Student: What is the starting design, and how does it sit on its target?

The target is the ribonuclease VapC from an Alphaproteobacteria bacterium: MLRACARFRLRHVEGPHGYGRCGRLGSQPSQGAPFLLIDSDVVIGFLRGRAPAREAISKQHPVRISTVTYMEVAQGVRNRQELQLFRWTVRTYGWRILPLTEEIGSRAISYVEEYALSHGMRMGDALVAASAVVSGLGLLTGNVRHYRFLPGLALERYDPAGRSV

The binder is a nanobody, numbered sequentially along its chain: DVQLQASGGGSVQAGGSLRLSCVASQNLDSFDLMGWYRQVPGSQRERVALIDNSRTNYAGSVEGRFTISRDNAKNSIYLQMNNLKPEDSAVYYCRALVDRVYWGQGTQVTVSS

Structure prediction before any mutation:
Amino acid sequence: MLRACARFRLRHVEGPHGYGRCGRLGSQPSQGAPFLLIDSDVVIGFLRGRAPAREAISKQHPVRISTVTYMEVAQGVRNRQELQLFRWTVRTYGWRILPLTEEIGSRAISYVEEYALSHGMRMGDALVAASAVVSGLGLLTGNVRHYRFLPGLALERYDPAGRSV
Amino acid sequence: DVQLQASGGGSVQAGGSLRLSCVASQNLDSFDLMGWYRQVPGSQRERVALIDNSRTNYAGSVEGRFTISRDNAKNSIYLQMNNLKPEDSAVYYCRALVDRVYWGQGTQVTVSS
């Protein structure tokens, strides 16, 4: 499975997947792997060739990210070549960028009002969480403590350190 | 705009079966995420089952009893509901995530003991 990201970069390939495991977090009852929104740390790991990120992303068909995640990745690139790789990846593999809709904005406002003072919730995290919840998706992230206090958000933990999780 | 038409609801005794259908008004990509949600009056809609390119996800309360399937040639999804319980009584909504979420009109399922 270590070569899943290489196939992903060339073209979408359907194949049998005994996937590497991402930890599962959240309070929602869920049977089978959840459908996921992918957070920026996973995407950055993927662009930089990290095996755990490549494994996690290879299981997504399609990859879905929020508009906020797109902007965070674009801000976090090291140089223009990495930005062009990101743009090429999104276009070539048909990654879906979820727009910030009125409903997502309203939900994010509620999250900030409820959790900014109690849990330090920041605007970007609120918008990412709202995008996931409104769209009926779980969230794949290594930043689980940013989100684990939110009821109704299924979290899948991404471990950038590797396969033991 | 994507329009979704749900059908197949009805009344059944506990232990019975029903099959729900949902037809989209236009061709959907096999990667679009479709599914069924349900709502009891006074509660929020809850996920029942999701499906895309043959992957599925079920709520724990229905796993083993309900089966979601998809027919891309007919732009349709189906929910086979077996061993129905009174707790399954709700309005069932078809949903699609394309660029954003689209909902169909609900279809009532009533399970009497």

Tutor: All structures and binding effects here are inferred by computation, not observed. In CDR1, Asp29 and Asp32 form salt bridges with target Arg96, while Phe31 rests on target His61 and Pro62. CDR2 gathers around target Phe35, and CDR3 reaches target Thr101, Ser135 and Leu137.

Student: What does F31D/D52E do?

Tutor: Computed binding goes up, making this the running best. Asp31 hydrogen-bonds to target His61 and keeps its backbone hydrogen bond to target Arg64. In CDR2, the longer Glu52 reaches target Pro62 and forms a salt bridge with Arg64. Acids plausibly suit this arginine-bearing surface, though neither mutation is tested alone.

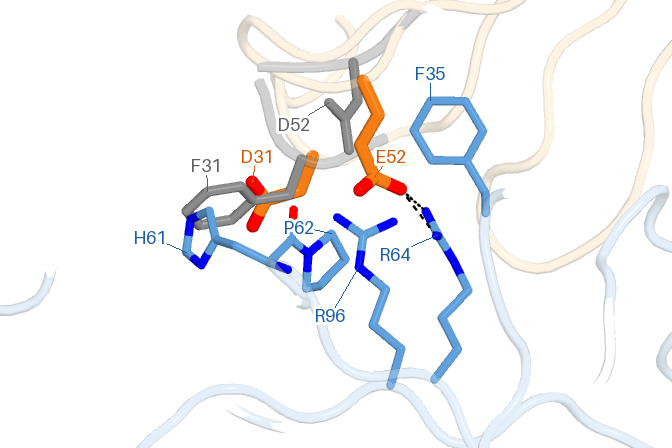
F31D/D52E near target Phe35, His61, Pro62 and Arg64, with old side chains gray, new ones orange and target residues blue. These views use one predicted model apiece and draw its polar contacts as dashes; the discussion ignores those that don't recur across predictions.

Student: And D31Y/D32Q?

Tutor: The modelled interaction gets weaker. Tyr31 lies against target His61 without the hydrogen bond, and neutral Gln32 loses the salt bridge to target Arg96. Removing negative charge here probably costs attraction.

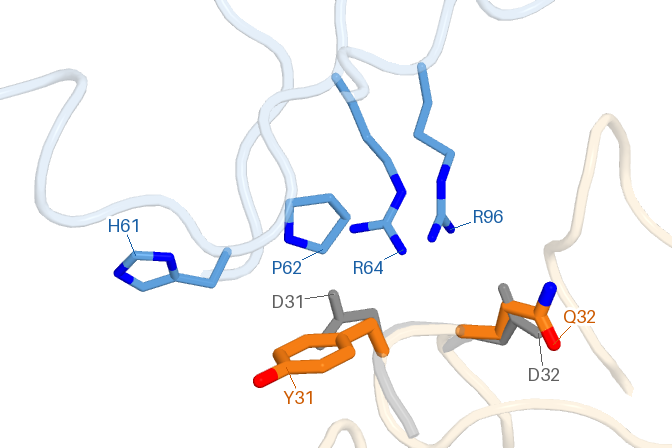
D31Y/D32Q beside target His61, Pro62, Arg64 and Arg96.

Student: How about D32A/Y58S?

Tutor: That is expected to hurt. Ala32 cannot pair with target Arg96, although binder Asp31 does so as the pose shifts. In CDR2, Ser58 trades tyrosine's packing on target Gln31 for a backbone hydrogen bond. The replacements apparently fall short.

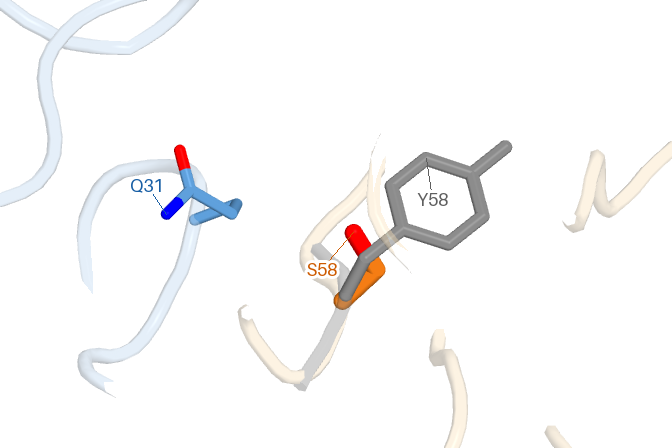
Y58S next to target Gln31.

Student: What happens with L50R/N57A?

Tutor: It is predicted to bind more tightly and becomes the running best. Both CDR2 positions still touch target Phe35 in a shifted pose. Arg50 adds a hydrogen bond to the backbone of target Gly136, while Ala57 gives up asparagine's bonds to target Gly32 and Ala33. Arginine's ability to pack and donate hydrogen bonds may explain the gain.

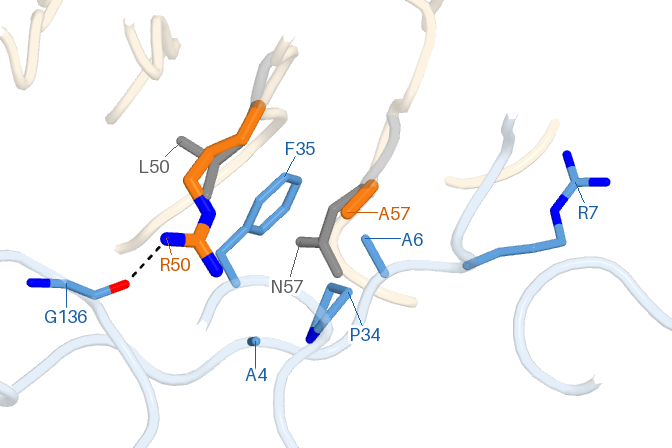
L50R/N57A around target Pro34, Phe35 and Gly136.

Student: What about D31N/S54Y?

Tutor: Computed binding is about the same, so the running best stays. Asn31 keeps aspartate's contacts with target Pro62 and Arg64, suggesting the charge is dispensable here. CDR2 position 54 has no steady contact as serine or tyrosine.

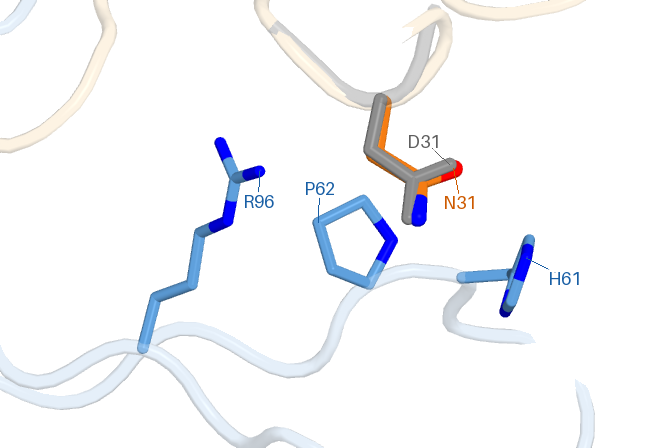
D31N near target His61, Pro62 and Arg96.

Student: And T56Y/R95L?

Tutor: Computed binding goes down. In CDR3, Leu95 loses arginine's hydrogen bonds to the backbone of target Val134 and Ser135. In CDR2, previously unengaged position 56 now grazes target Phe35, while binder Ala57 slips off that ring. Either mutation could be responsible.

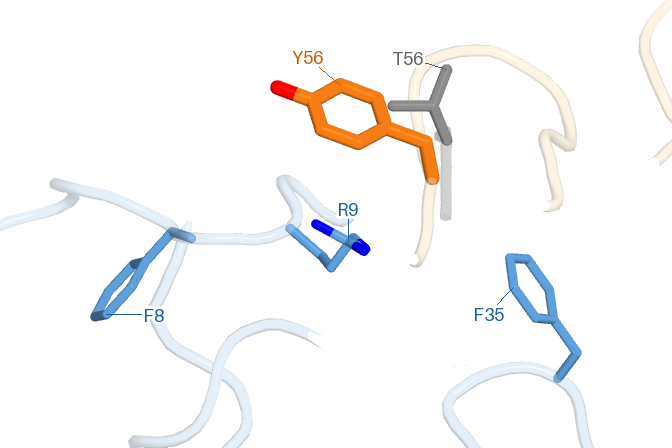
T56Y beside target Phe8, Arg9 and Phe35.

Student: How does R55I/D99L fare?

Tutor: It is predicted to bind much more weakly. Ile55 still packs against target Pro34 and Phe35 but loses arginine's bond to the Pro34 backbone. In CDR3, Asp99 only brushes target Leu98 and Pro99, whereas Leu99 settles on target Arg96. A hydrophobic group may suit that charged neighbor poorly.

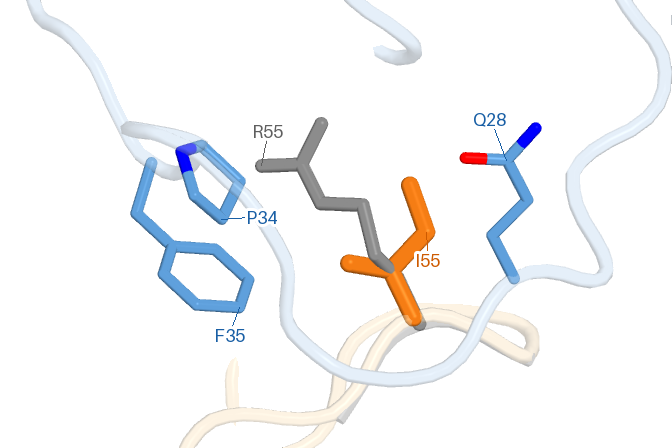
R55I near target Gln28, Pro34 and Phe35.

Student: What does D29S/R55Y give?

Tutor: The modelled interaction is essentially unchanged, and neither mutation is kept. Position 29 only skims target Arg96 either way. Tyr55 also loses the bond to target Pro34, but adds packing on target Leu10 and His12 and a hydrogen bond to His12. Binder Arg47 and Arg50 pair with target Glu14 as the pose moves. These gains may offset the loss.

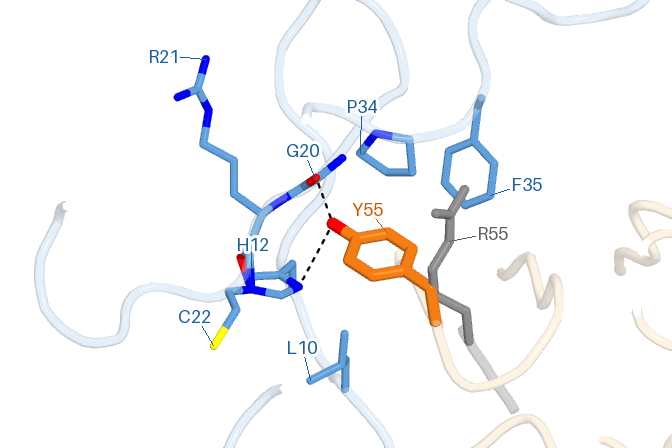
R55Y among target Leu10, His12, Pro34 and Phe35.

Student: And R50W/L97S?

Tutor: That is expected to hurt greatly, and no reliable pose emerges. In the running best, Arg50 bonds to target Gly136, and CDR3's Leu97 nestles against target Arg64, Ser135 and Leu137. Tryptophan may be too bulky and serine too small, but the new contacts are unknown.

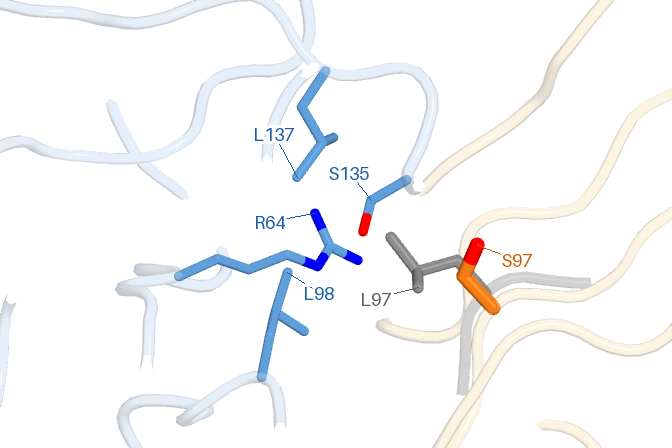
L97S laid onto the earlier pose, near target Arg64, Leu98, Ser135 and Leu137.

Student: What about A57T/Y58D?

Tutor: Computed binding holds roughly steady, so the running best stands. Thr57 touches target Phe35 as alanine does, and position 58 makes no lasting contact before or after. A modest side chain seems to fit at 57.

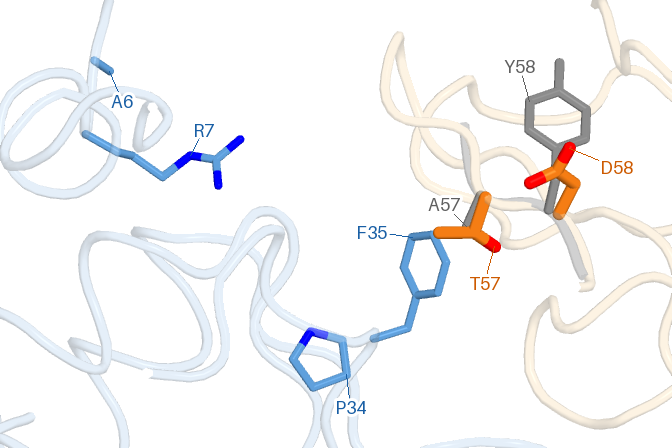
A57T/Y58D near target Ala6, Arg7, Pro34 and Phe35.

Student: What happens with D29G/D32G?

Tutor: The modelled interaction gets weaker. Neither glycine holds on to the target, so Asp32's salt bridge and Asp29's faint contact with target Arg96 both vanish. The bridge is the likelier loss, though glycines may also loosen CDR1.

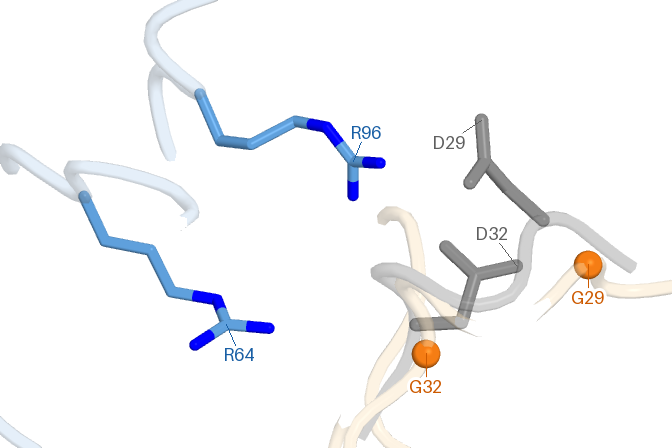
D29G/D32G opposite target Arg64 and Arg96.

Student: And R50G/T56S?

Tutor: It is predicted to bind more weakly. Gly50 hardly reaches target Phe35 and loses the bond to target Gly136. Ser56 gains only glancing contact with target Arg11 and Val13, probably too little to replace the arginine.

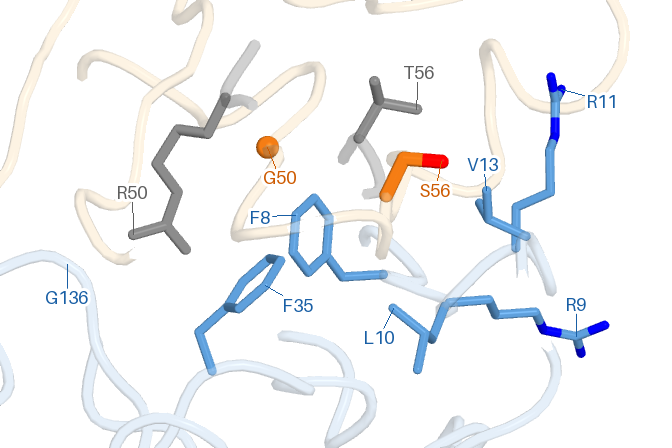
R50G/T56S near target Arg11, Val13, Phe35 and Gly136.

Student: How about D31E/L97V?

Tutor: Computed binding goes down sharply. Glu31 adds packing on target His61 and a salt bridge to target Arg96. But the shorter Val97 loses target Leu137 and only brushes target Arg64, Arg96 and Ser135. That suggests leucine's reach matters, though the mutations come together.

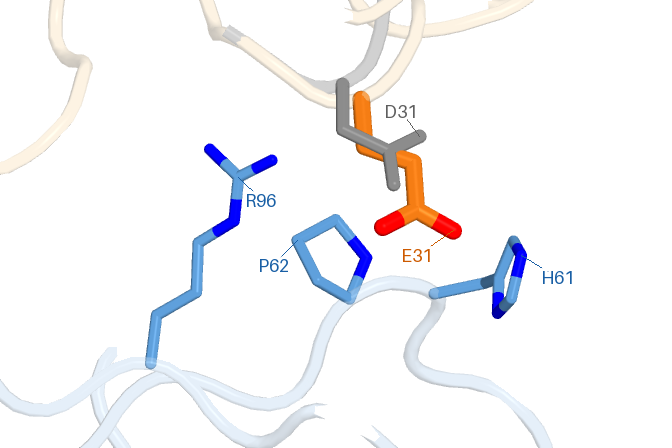
D31E beside target His61, Pro62 and Arg96.

Student: What does T56I/R95S do?

Tutor: It is expected to help, and becomes the running best. Ile56, like threonine, has no steady contact. Ser95 drops the bonds to target Val134 and Ser135, and binder Val101 moves against Ser135. The same exchange occurs with T56Y/R95L, so the contacts don't explain the gain. They do suggest that Arg95's bonds are dispensable.

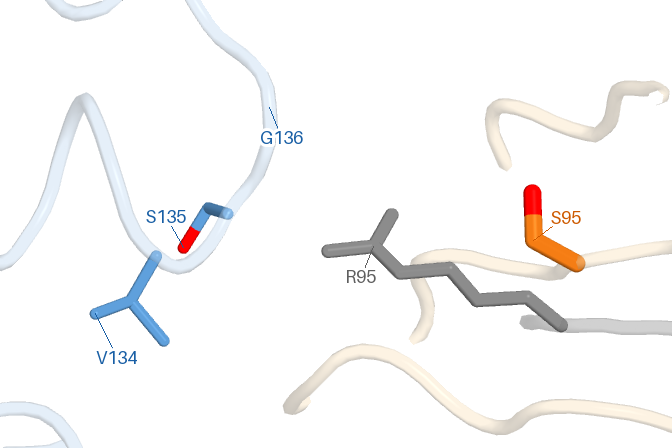
R95S near target Val134, Ser135 and Gly136.

Student: And R50L/A57R?

Tutor: The modelled interaction gets far weaker. Leu50 keeps target Phe35 but loses the bond to target Gly136. Arg57 adds packing on target Pro34 and bonds to the backbone of target Gly32, while binder Asp29 loses a salt bridge to target Arg96 in the shifted pose. Arginine at 57 apparently cannot replace arginine at 50.

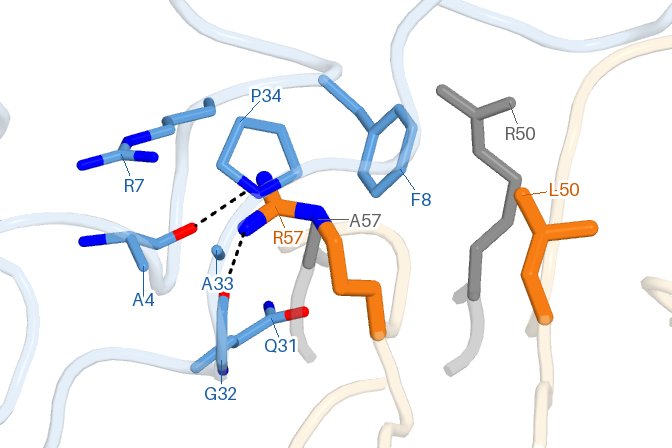
R50L/A57R near target Gln31, Gly32, Ala33 and Pro34.

Student: What about A57Y/Y58H?

Tutor: Computed binding goes down. Tyr57 only grazes target Phe35, where alanine packs against it, and His58 is as unengaged as the tyrosine it replaces. Bulk at 57 may push the binder out of position.

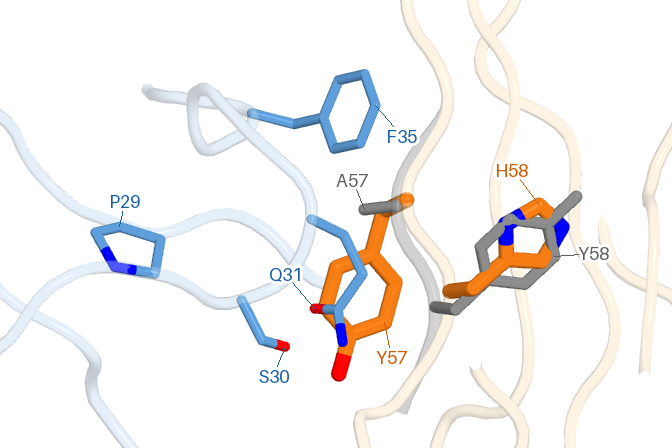
A57Y/Y58H near target Pro29, Ser30, Gln31 and Phe35.

Student: Which design is best overall?

Tutor: The one carrying F31D/L50R/D52E/T56I/N57A/R95S. It has a confidently modelled interface and is predicted to bind far more tightly than the start.

Its sequence is: DVQLQASGGGSVQAGGSLRLSCVASQNLDSDDLMGWYRQVPGSQRERVARIENSRIAYAGSVEGRFTISRDNAKNSIYLQMNNLKPEDSAVYYCSALVDRVYWGQGTQVTVSS

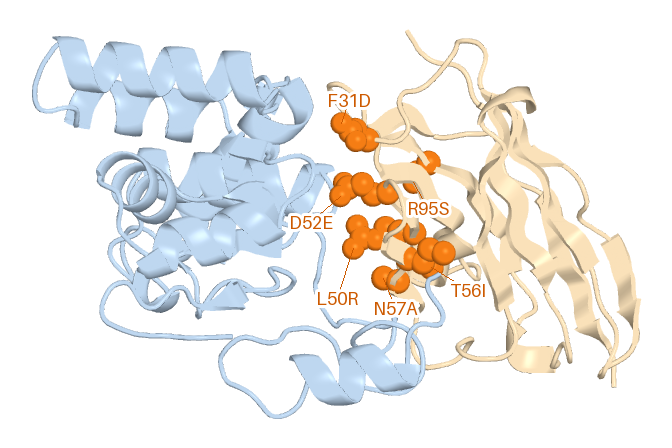
The final complex, with the target pale blue, the binder pale orange and side chains that differ from the start as orange spheres.

Student: So what does this target want from a binder?

Tutor: The predictions favor acids facing its arginines: binder Asp32 at target Arg96, supported by Asp29, and Glu52 at target Arg64. Binder position 31 accepts aspartate or asparagine beside target Pro62.

Around target Phe35, they favor binder Arg50, which also bonds to target Gly136, a small residue such as alanine or threonine at 57, and a side chain at 55 that both packs and hydrogen-bonds. In CDR3, they favor Leu97 against target Arg64, Ser135 and Leu137. Binder positions 54 and 58 look more permissive.

They argue against removing the charge at binder position 32, replacing Arg50, shortening Leu97, adding bulk at 57, or making 55 and 99 hydrophobic together. Because the mutations come in pairs, each single-position preference remains an inference.